Shaping a nanobody against a Pseudomonas DUF1652 protein

We begin with a nanobody of 116 residues: QVQLVESGGGLVQPGGRLRLSCAASGFTFSIYLMQWYRQSPGTERELVAAILYKIGFTDYGDSVKGRFTISRDNAKTTVYLEMNSLKPEDTATYYCSAIERATEYWGRGTQVTVSS

Its target is a DUF1652 domain-containing protein from an unclassified Pseudomonas: MFLSALELRNIIESSFLPKRCQCTLSPDLSMTVKVYSDRETDHLDLFVTGIDAQRLNGCREIKELLVGLRSDLEHHVIEHPYSSKSKAH

This is the structural model for those sequences.
């Protein structure tokens, strides 16, 4: 993984401000992203699991992750396992 | 609203150099990724260079590696593209892109023409 875990988490968590975002990285480099509701304590607006942090090895991959997560948030796709490729590019 | 302004394009001879600039303004949150794309008539836009603005990590298209350098201004949300050893095939409209909160914003582009 060419970004540190701290750098990657900072990028992802800051991308959802002002919403609270918690990004966690397991020892097997599987990443989970939670974005919390700004209206209701402890409710999630987004919960995505199974993100392979080792595949986040360039600017394109990070952009694709964040754009996809934002799209899911905006389209109210609250909870799902991650797919690095929604269909077409 | 976010605005991107490119500058520095022009006409240059083969083997020459140019420096493009892209200044971002009007953002409410941090911009984390800035990019240069280019497009020639009849082709798709192609990635030229990208920078993860906060940490300085860079990435390049294969056709420009070793000749082009993307950099940032530590004091402003501005990126530069230093273009060396220019070739006629580098002739294109160069577009700046910035990502704020996973939304991609584009400038209007600046023309670079490499010709004798």
């Amino acid at each position: 993984m060419f970004l540190s875990a701290l750098e990657l988490r900072n990028i992802i968590e800051s991308s959802f401000l002002p919403k609270r975002c918690q990004c966690t990285l397991s020892p097997d480099l599987s990443m989970t992203v939670k974005v919390y509701s700004d209206r209701e304590t402890d409710h999630l607006d987004l919960f995505v699991t199974g993100i392979d942090a080792q595949r986040l090895n360039g600017c394109r991959e990070i952009k694709e992750l964040l754009v996809g997560l934002r799209s899911d948030l905006e389209h109210h796709v609250i909870e799902h396992p991650y797919s690095s490729k929604s269909k077409a590019h | 609203q976010v605005q991107l302004v490119e500058s520095g394009g022009g006409l240059v001879q083969p083997g020459g150099r140019l420096r493009l600039s892209c200044a971002a303004s009007g953002f409410t949150f941090s911009i984390y990724l800035m990019q240069w794309y280019r497009q020639s008539p009849g082709t798709e836009r192609e990635l030229v260079a990208a920078i993860l603005y906060k940490i300085g990590f860079t990435d390049y298209g294969d056709s420009v590696k070793g000749r082009f350098t993307i950099s940032r201004d530590n004091a402003k949300t501005t990126v530069y593209l230093e273009m060396n050893s220019l070739k006629p095939e580098d002739t294109a409209t160069y577009y700046c892109s910035a990502i704020e909160r996973a939304t991609e914003y584009w400038g209007r582009g600046t023309q670079v023409t490499v010709s004798s």

Nothing here is measured; every structure and every effect on binding is a prediction. Residues are numbered sequentially along each chain, without an antibody scheme.

The nanobody sits across a largely helical surface. In CDR1, Phe29 lies against target Leu17 and Pro18, Tyr32 against target Ile11 and Leu66, and Leu33 against target Cys59 and Lys63. CDR2 gathers around target Cys59 and reaches the target's N-terminal stretch. CDR3 covers target Lys63, Leu66 and Arg70, with binder Glu104 forming a salt bridge to the lysine. This design is our baseline until a variant improves on it.

Problem: I'd welcome your opinion on whether R101G pushes the binder's affinity up or down.

Solution: Neither direction, the prediction suggests, so the baseline stays. Binder Arg101 hydrogen-bonds through its backbone to target Arg70 but also brings two positive charges together. Glycine hardly meets that residue, so relief from repulsion may offset lost contact.

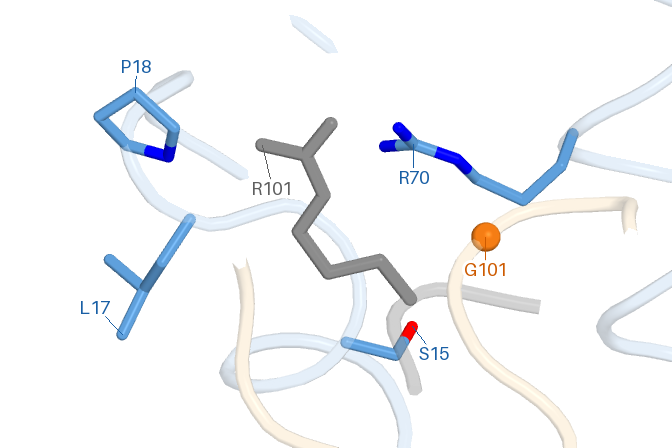
R101G near target Ser15, Leu17 and Arg70, with the old side chain gray, the new residue orange and the target blue. In every panel, a dashed line is a polar contact in that particular model; the text counts only contacts that most of the models share.

Problem: What happens to binding when the binder carries T103W?

Solution: Predicted binding improves, and T103W joins the baseline. In CDR3, Thr103 has no lasting contact, whereas tryptophan rests on target Arg70 and Glu74. Its broad ring probably covers the carbon stems of these long side chains.

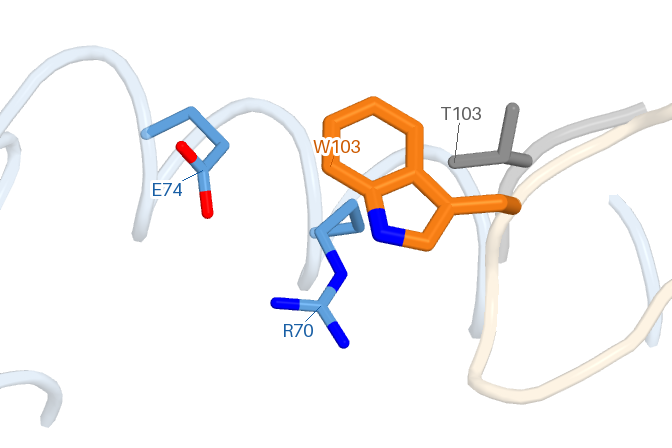
T103W with target Arg70 and Glu74.

Problem: Predict the effect of D59S on complex formation.

Solution: Complex formation is predicted to be strongly disfavoured. In the baseline, Asp59 of CDR2 touches target Cys59 and hydrogen-bonds to its backbone. With serine, the nanobody cannot be placed reliably, perhaps because a shorter, neutral side chain cannot sustain that bond.

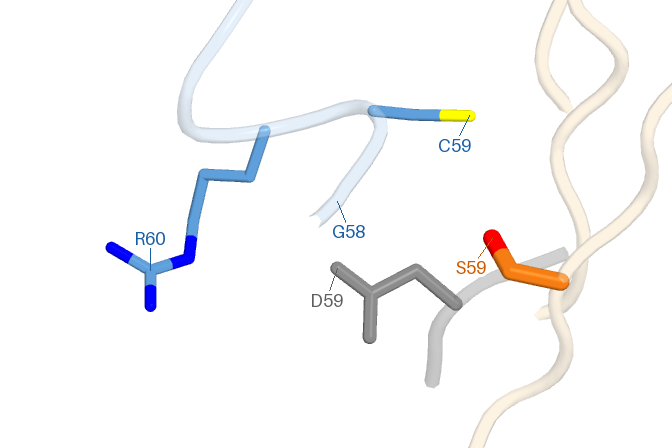
D59S with target Gly58, Cys59 and Arg60.

Problem: Is the D59L variant worth pursuing for binding?

Solution: No, it is expected to bind far worse, and no dependable complex emerges. Leucine resembles aspartate in shape, but its side chain cannot hydrogen-bond to target Cys59. Together with the serine result, this suggests that the carboxylate matters.

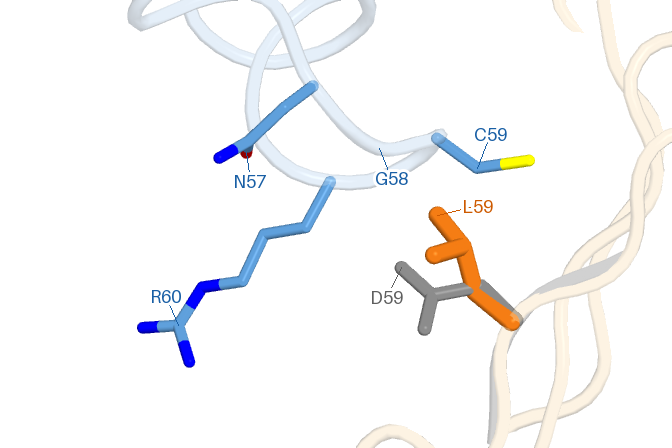
D59L laid onto the baseline pose, beside target Gly58, Cys59 and Arg60.

Problem: True or false: Y32K+I51F+L52Y would boost affinity for the target.

Solution: False; computed affinity falls steeply, and the pose becomes uncertain. Baseline Tyr32 contacts target Ile11 and Ser14, binder Ile51 grazes target Cys59, and binder Leu52 meets target Leu3 and Cys59. Added charge or crowding could be responsible, but the mutations cannot be separated.

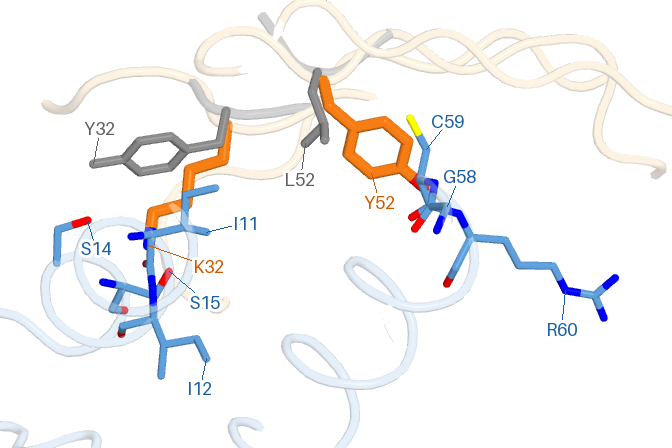
L52Y and Y32K laid onto the baseline pose, near target Ile11, Ser14 and Cys59.

Problem: Would you say D59K+I99W+A102F pushes affinity up or down?

Solution: Far down, in the prediction, with no convincing arrangement. Lysine removes the aspartate that bonds to target Cys59, which alone might suffice. Large rings also replace binder Ile99, against target Lys63, and binder Ala102, among target Phe16, Leu66 and Arg70, where room may be scarce.

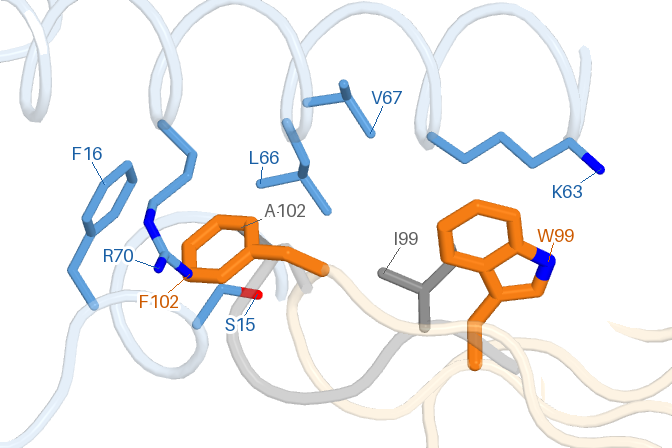
A102F and I99W with target Phe16, Lys63, Leu66 and Arg70.

Problem: What happens to binding with F29W?

Solution: Modelled binding stays about level, so Phe29 remains. In the baseline this CDR1 ring only brushes target Leu17. Tryptophan settles against target Leu17 and Pro18, yet covering more of this loop brings no evident gain.

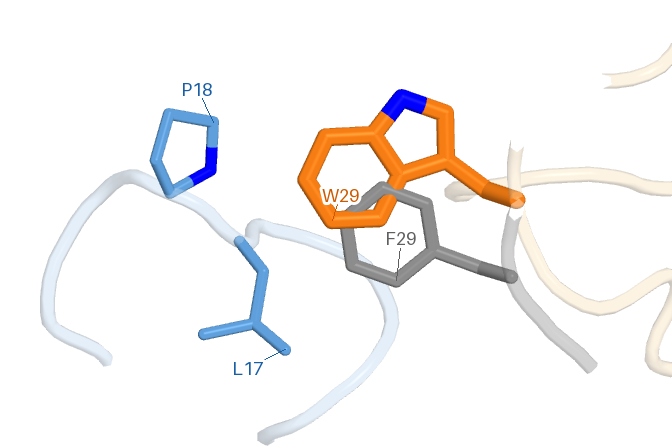
F29W with target Leu17 and Pro18.

Problem: Predict how A102E affects complex formation.

Solution: It is predicted to be heavily disfavoured, leaving no trustworthy pose. Binder Ala102 nestles among target Phe16, Leu66 and Arg70. The arginine might seem an inviting partner, but glutamate probably forces bulk and charge into a tight, largely nonpolar space.

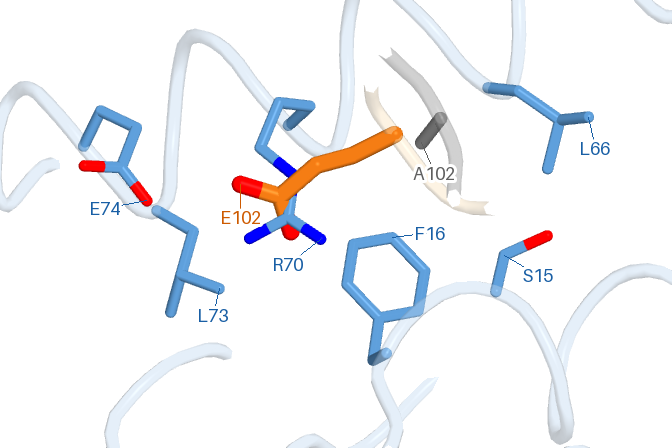
A102E laid onto the baseline pose, among target Phe16, Leu66 and Arg70.

Problem: Is L33I+L52K+F57Y worth pursuing?

Solution: No, predicted binding is far worse, and the placement is unresolved. All three original binder residues touch target Cys59. Lysine beside the nonpolar target Leu3 is a plausible culprit, though this variant does not isolate it.

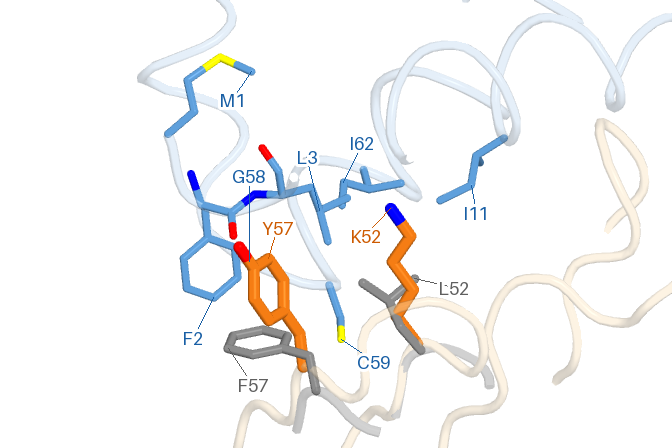
L52K and F57Y laid onto the baseline pose, near target Phe2, Leu3 and Cys59.

Problem: True or false: Y32F+L33I+R101N would raise affinity.

Solution: True, predicted affinity rises greatly, and all three mutations enter the baseline. Binder Phe32 gives up tyrosine's hydrogen bond to target Ser14 but lies along target Ile11, Ser14 and Ser15. Binder Ile33 trades target Cys59 for Ile62 while keeping Lys63. Binder Asn101 retains the bonds to target Leu17 and Arg70, adds one to the backbone of target Phe16, and removes the like-charge pairing. Better packing and less repulsion may both contribute.

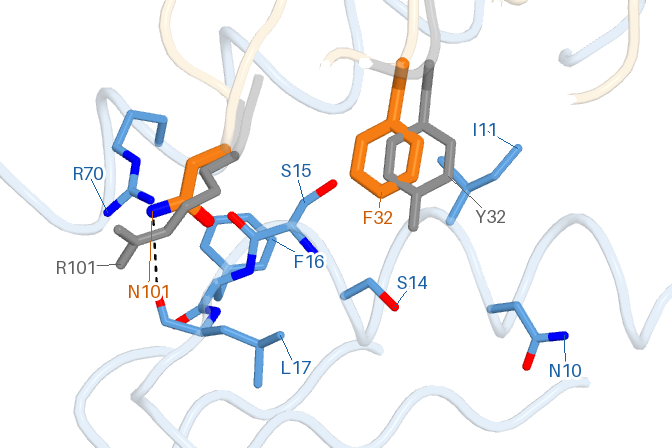
R101N and Y32F with target Ile11, Ser14, Phe16, Leu17 and Arg70.

Problem: In your opinion, does I33V+F57L+I99D move affinity up or down?

Solution: Sharply down, by computation, with no reliable pose. Smaller side chains may loosen the hold of binder position 33 on target Ile62 and Lys63, and of position 57 on target Phe2. Aspartate offers target Lys63 an opposite charge but takes away the nonpolar surface of binder Ile99. Any of these could hurt.

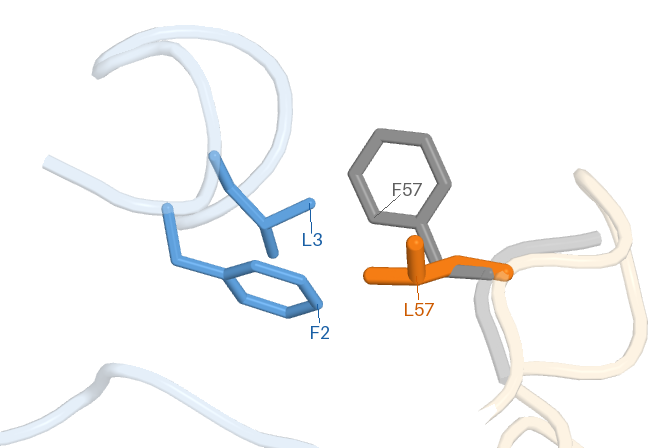
F57L laid onto the baseline pose, beside target Phe2 and Leu3.

Problem: What happens to binding when the binder carries F57Y?

Solution: Binding is expected to stay level, and Phe57 remains. The CDR2 ring leaves target Phe2 and only skims target Cys59. With F57Y tolerated here and L33I in the baseline, suspicion grows that L52K spoiled their earlier combination.

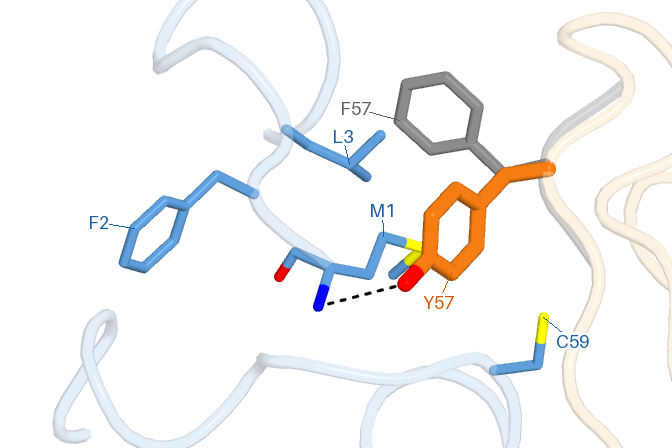
F57Y with target Phe2, Leu3 and Cys59.

Problem: Predict the outcome of F29Y+F57M+W103I for complex formation.

Solution: It is predicted to be much less favourable, with no clear docking position. The three original binder rings contact target Leu17, Phe2, and Arg70 with Glu74, respectively. Losing the helpful tryptophan probably costs something, but its share is unknown.

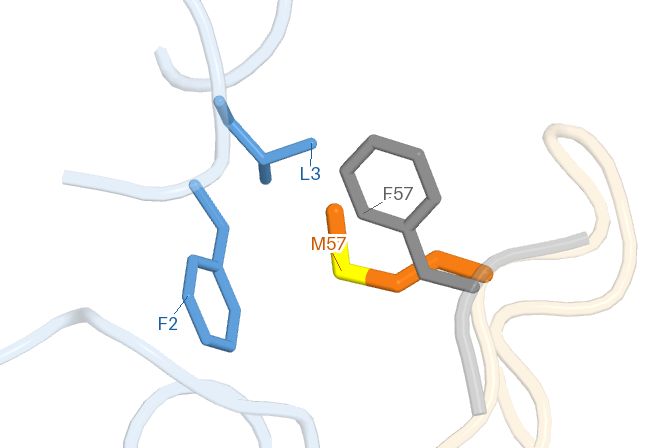
F57M with target Phe2 and Leu3.

Problem: Is A50V worth pursuing for binding?

Solution: No, modelled binding is far weaker, and the complex loses its defined pose. Ala50 of CDR2 sits directly against target Cys59, apparently leaving no room for valine's extra methyl groups.

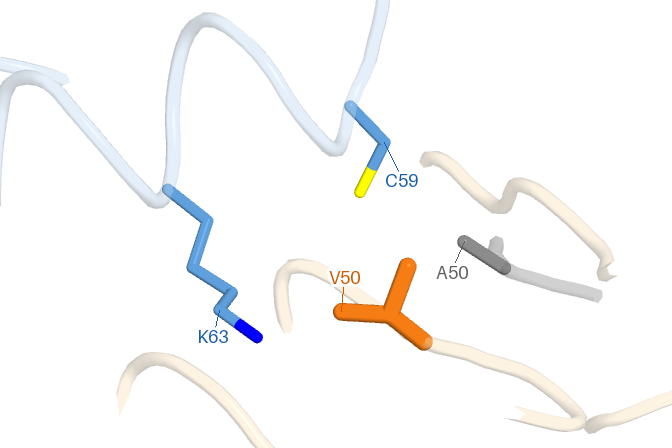
A50V with target Cys59 and Lys63.

Problem: True or false: A50S+W103F+E104D would boost affinity.

Solution: False; predicted affinity drops a long way. Yet each position keeps its target partners: Cys59 for binder Ser50, Arg70 and Glu74 for binder Phe103, and the Lys63 salt bridge for binder Asp104. Elsewhere, binder Asp59 loses its hold on target Cys59, and binder Leu52 leaves target Ile62. These indirect losses may explain the drop.

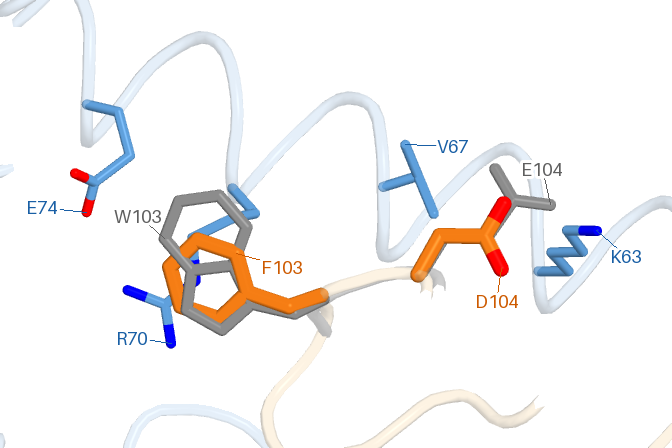
W103F and E104D with target Lys63, Arg70 and Glu74.

Problem: I'd welcome your view on whether F32H pushes affinity up or down.

Solution: Up, as computed, and F32H joins the baseline. Histidine preserves this CDR1 ring's contacts with target Ile11, Ser14 and Ser15 and adds hydrogen bonds to both serines. A ring bearing polar nitrogens seems well matched to a patch that is part greasy and part polar.

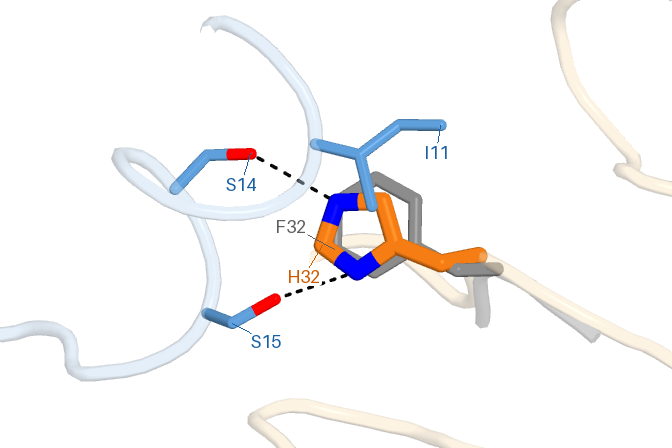
F32H with target Ile11, Ser14 and Ser15.

Problem: What happens to binding with L52M?

Solution: Predicted binding holds about steady, so Leu52 stays. This CDR2 leucine touches target Leu3, Cys59 and Ile62, while methionine touches target Phe2 and Cys59. One set of nonpolar contacts appears to substitute for another.

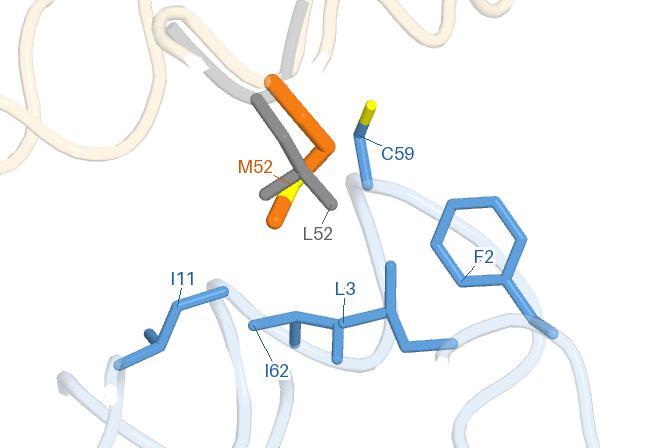
L52M with target Phe2, Leu3, Cys59 and Ile62.

Problem: Predict the effect of E104Y on complex formation.

Solution: It is predicted to be strongly disfavoured, and no credible pose remains. Tyrosine cannot reproduce the salt bridge from binder Glu104 to target Lys63, and its bulk may add to the cost.

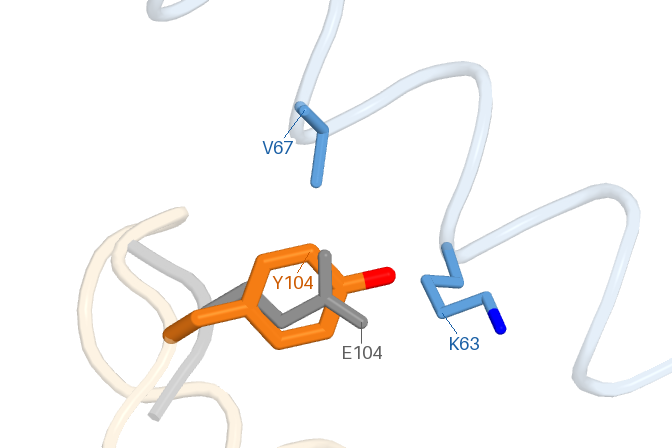
E104Y with target Lys63 and Val67.

The best design carries Y32H+L33I+R101N+T103W and is predicted to bind far better than the start, with a confidently modelled interface: QVQLVESGGGLVQPGGRLRLSCAASGFTFSIHIMQWYRQSPGTERELVAAILYKIGFTDYGDSVKGRFTISRDNAKTTVYLEMNSLKPEDTATYYCSAIENAWEYWGRGTQVTVSS

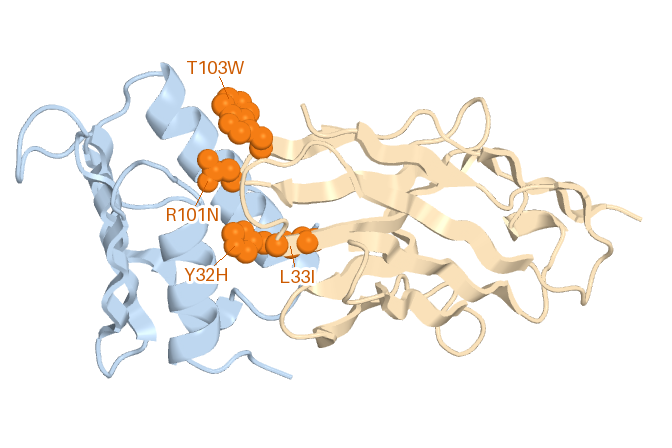
The whole complex, with the target pale blue, the binder pale orange and the side chains that differ from the start as orange spheres.

What, then, does this target want? The predictions favour a polar ring at binder position 32, over target Ile11, Ser14 and Ser15, and tryptophan at 103, across target Arg70 and Glu74. They also favour isoleucine at 33, against target Ile62 and Lys63, and neutral asparagine at 101, bonding to the backbone of target Phe16 and Leu17, although the gain from these two is seen only in combination.

They favour keeping binder Asp59 for the backbone of target Cys59, binder Glu104 for target Lys63, and small alanines at binder positions 50 and 102. Binder position 52 accepts leucine or methionine, while 29 and 57 each tolerate another aromatic ring. The changes they discourage are removing either acidic anchor, enlarging either alanine and, less certainly, putting charge at the binder's nonpolar positions 52 and 99.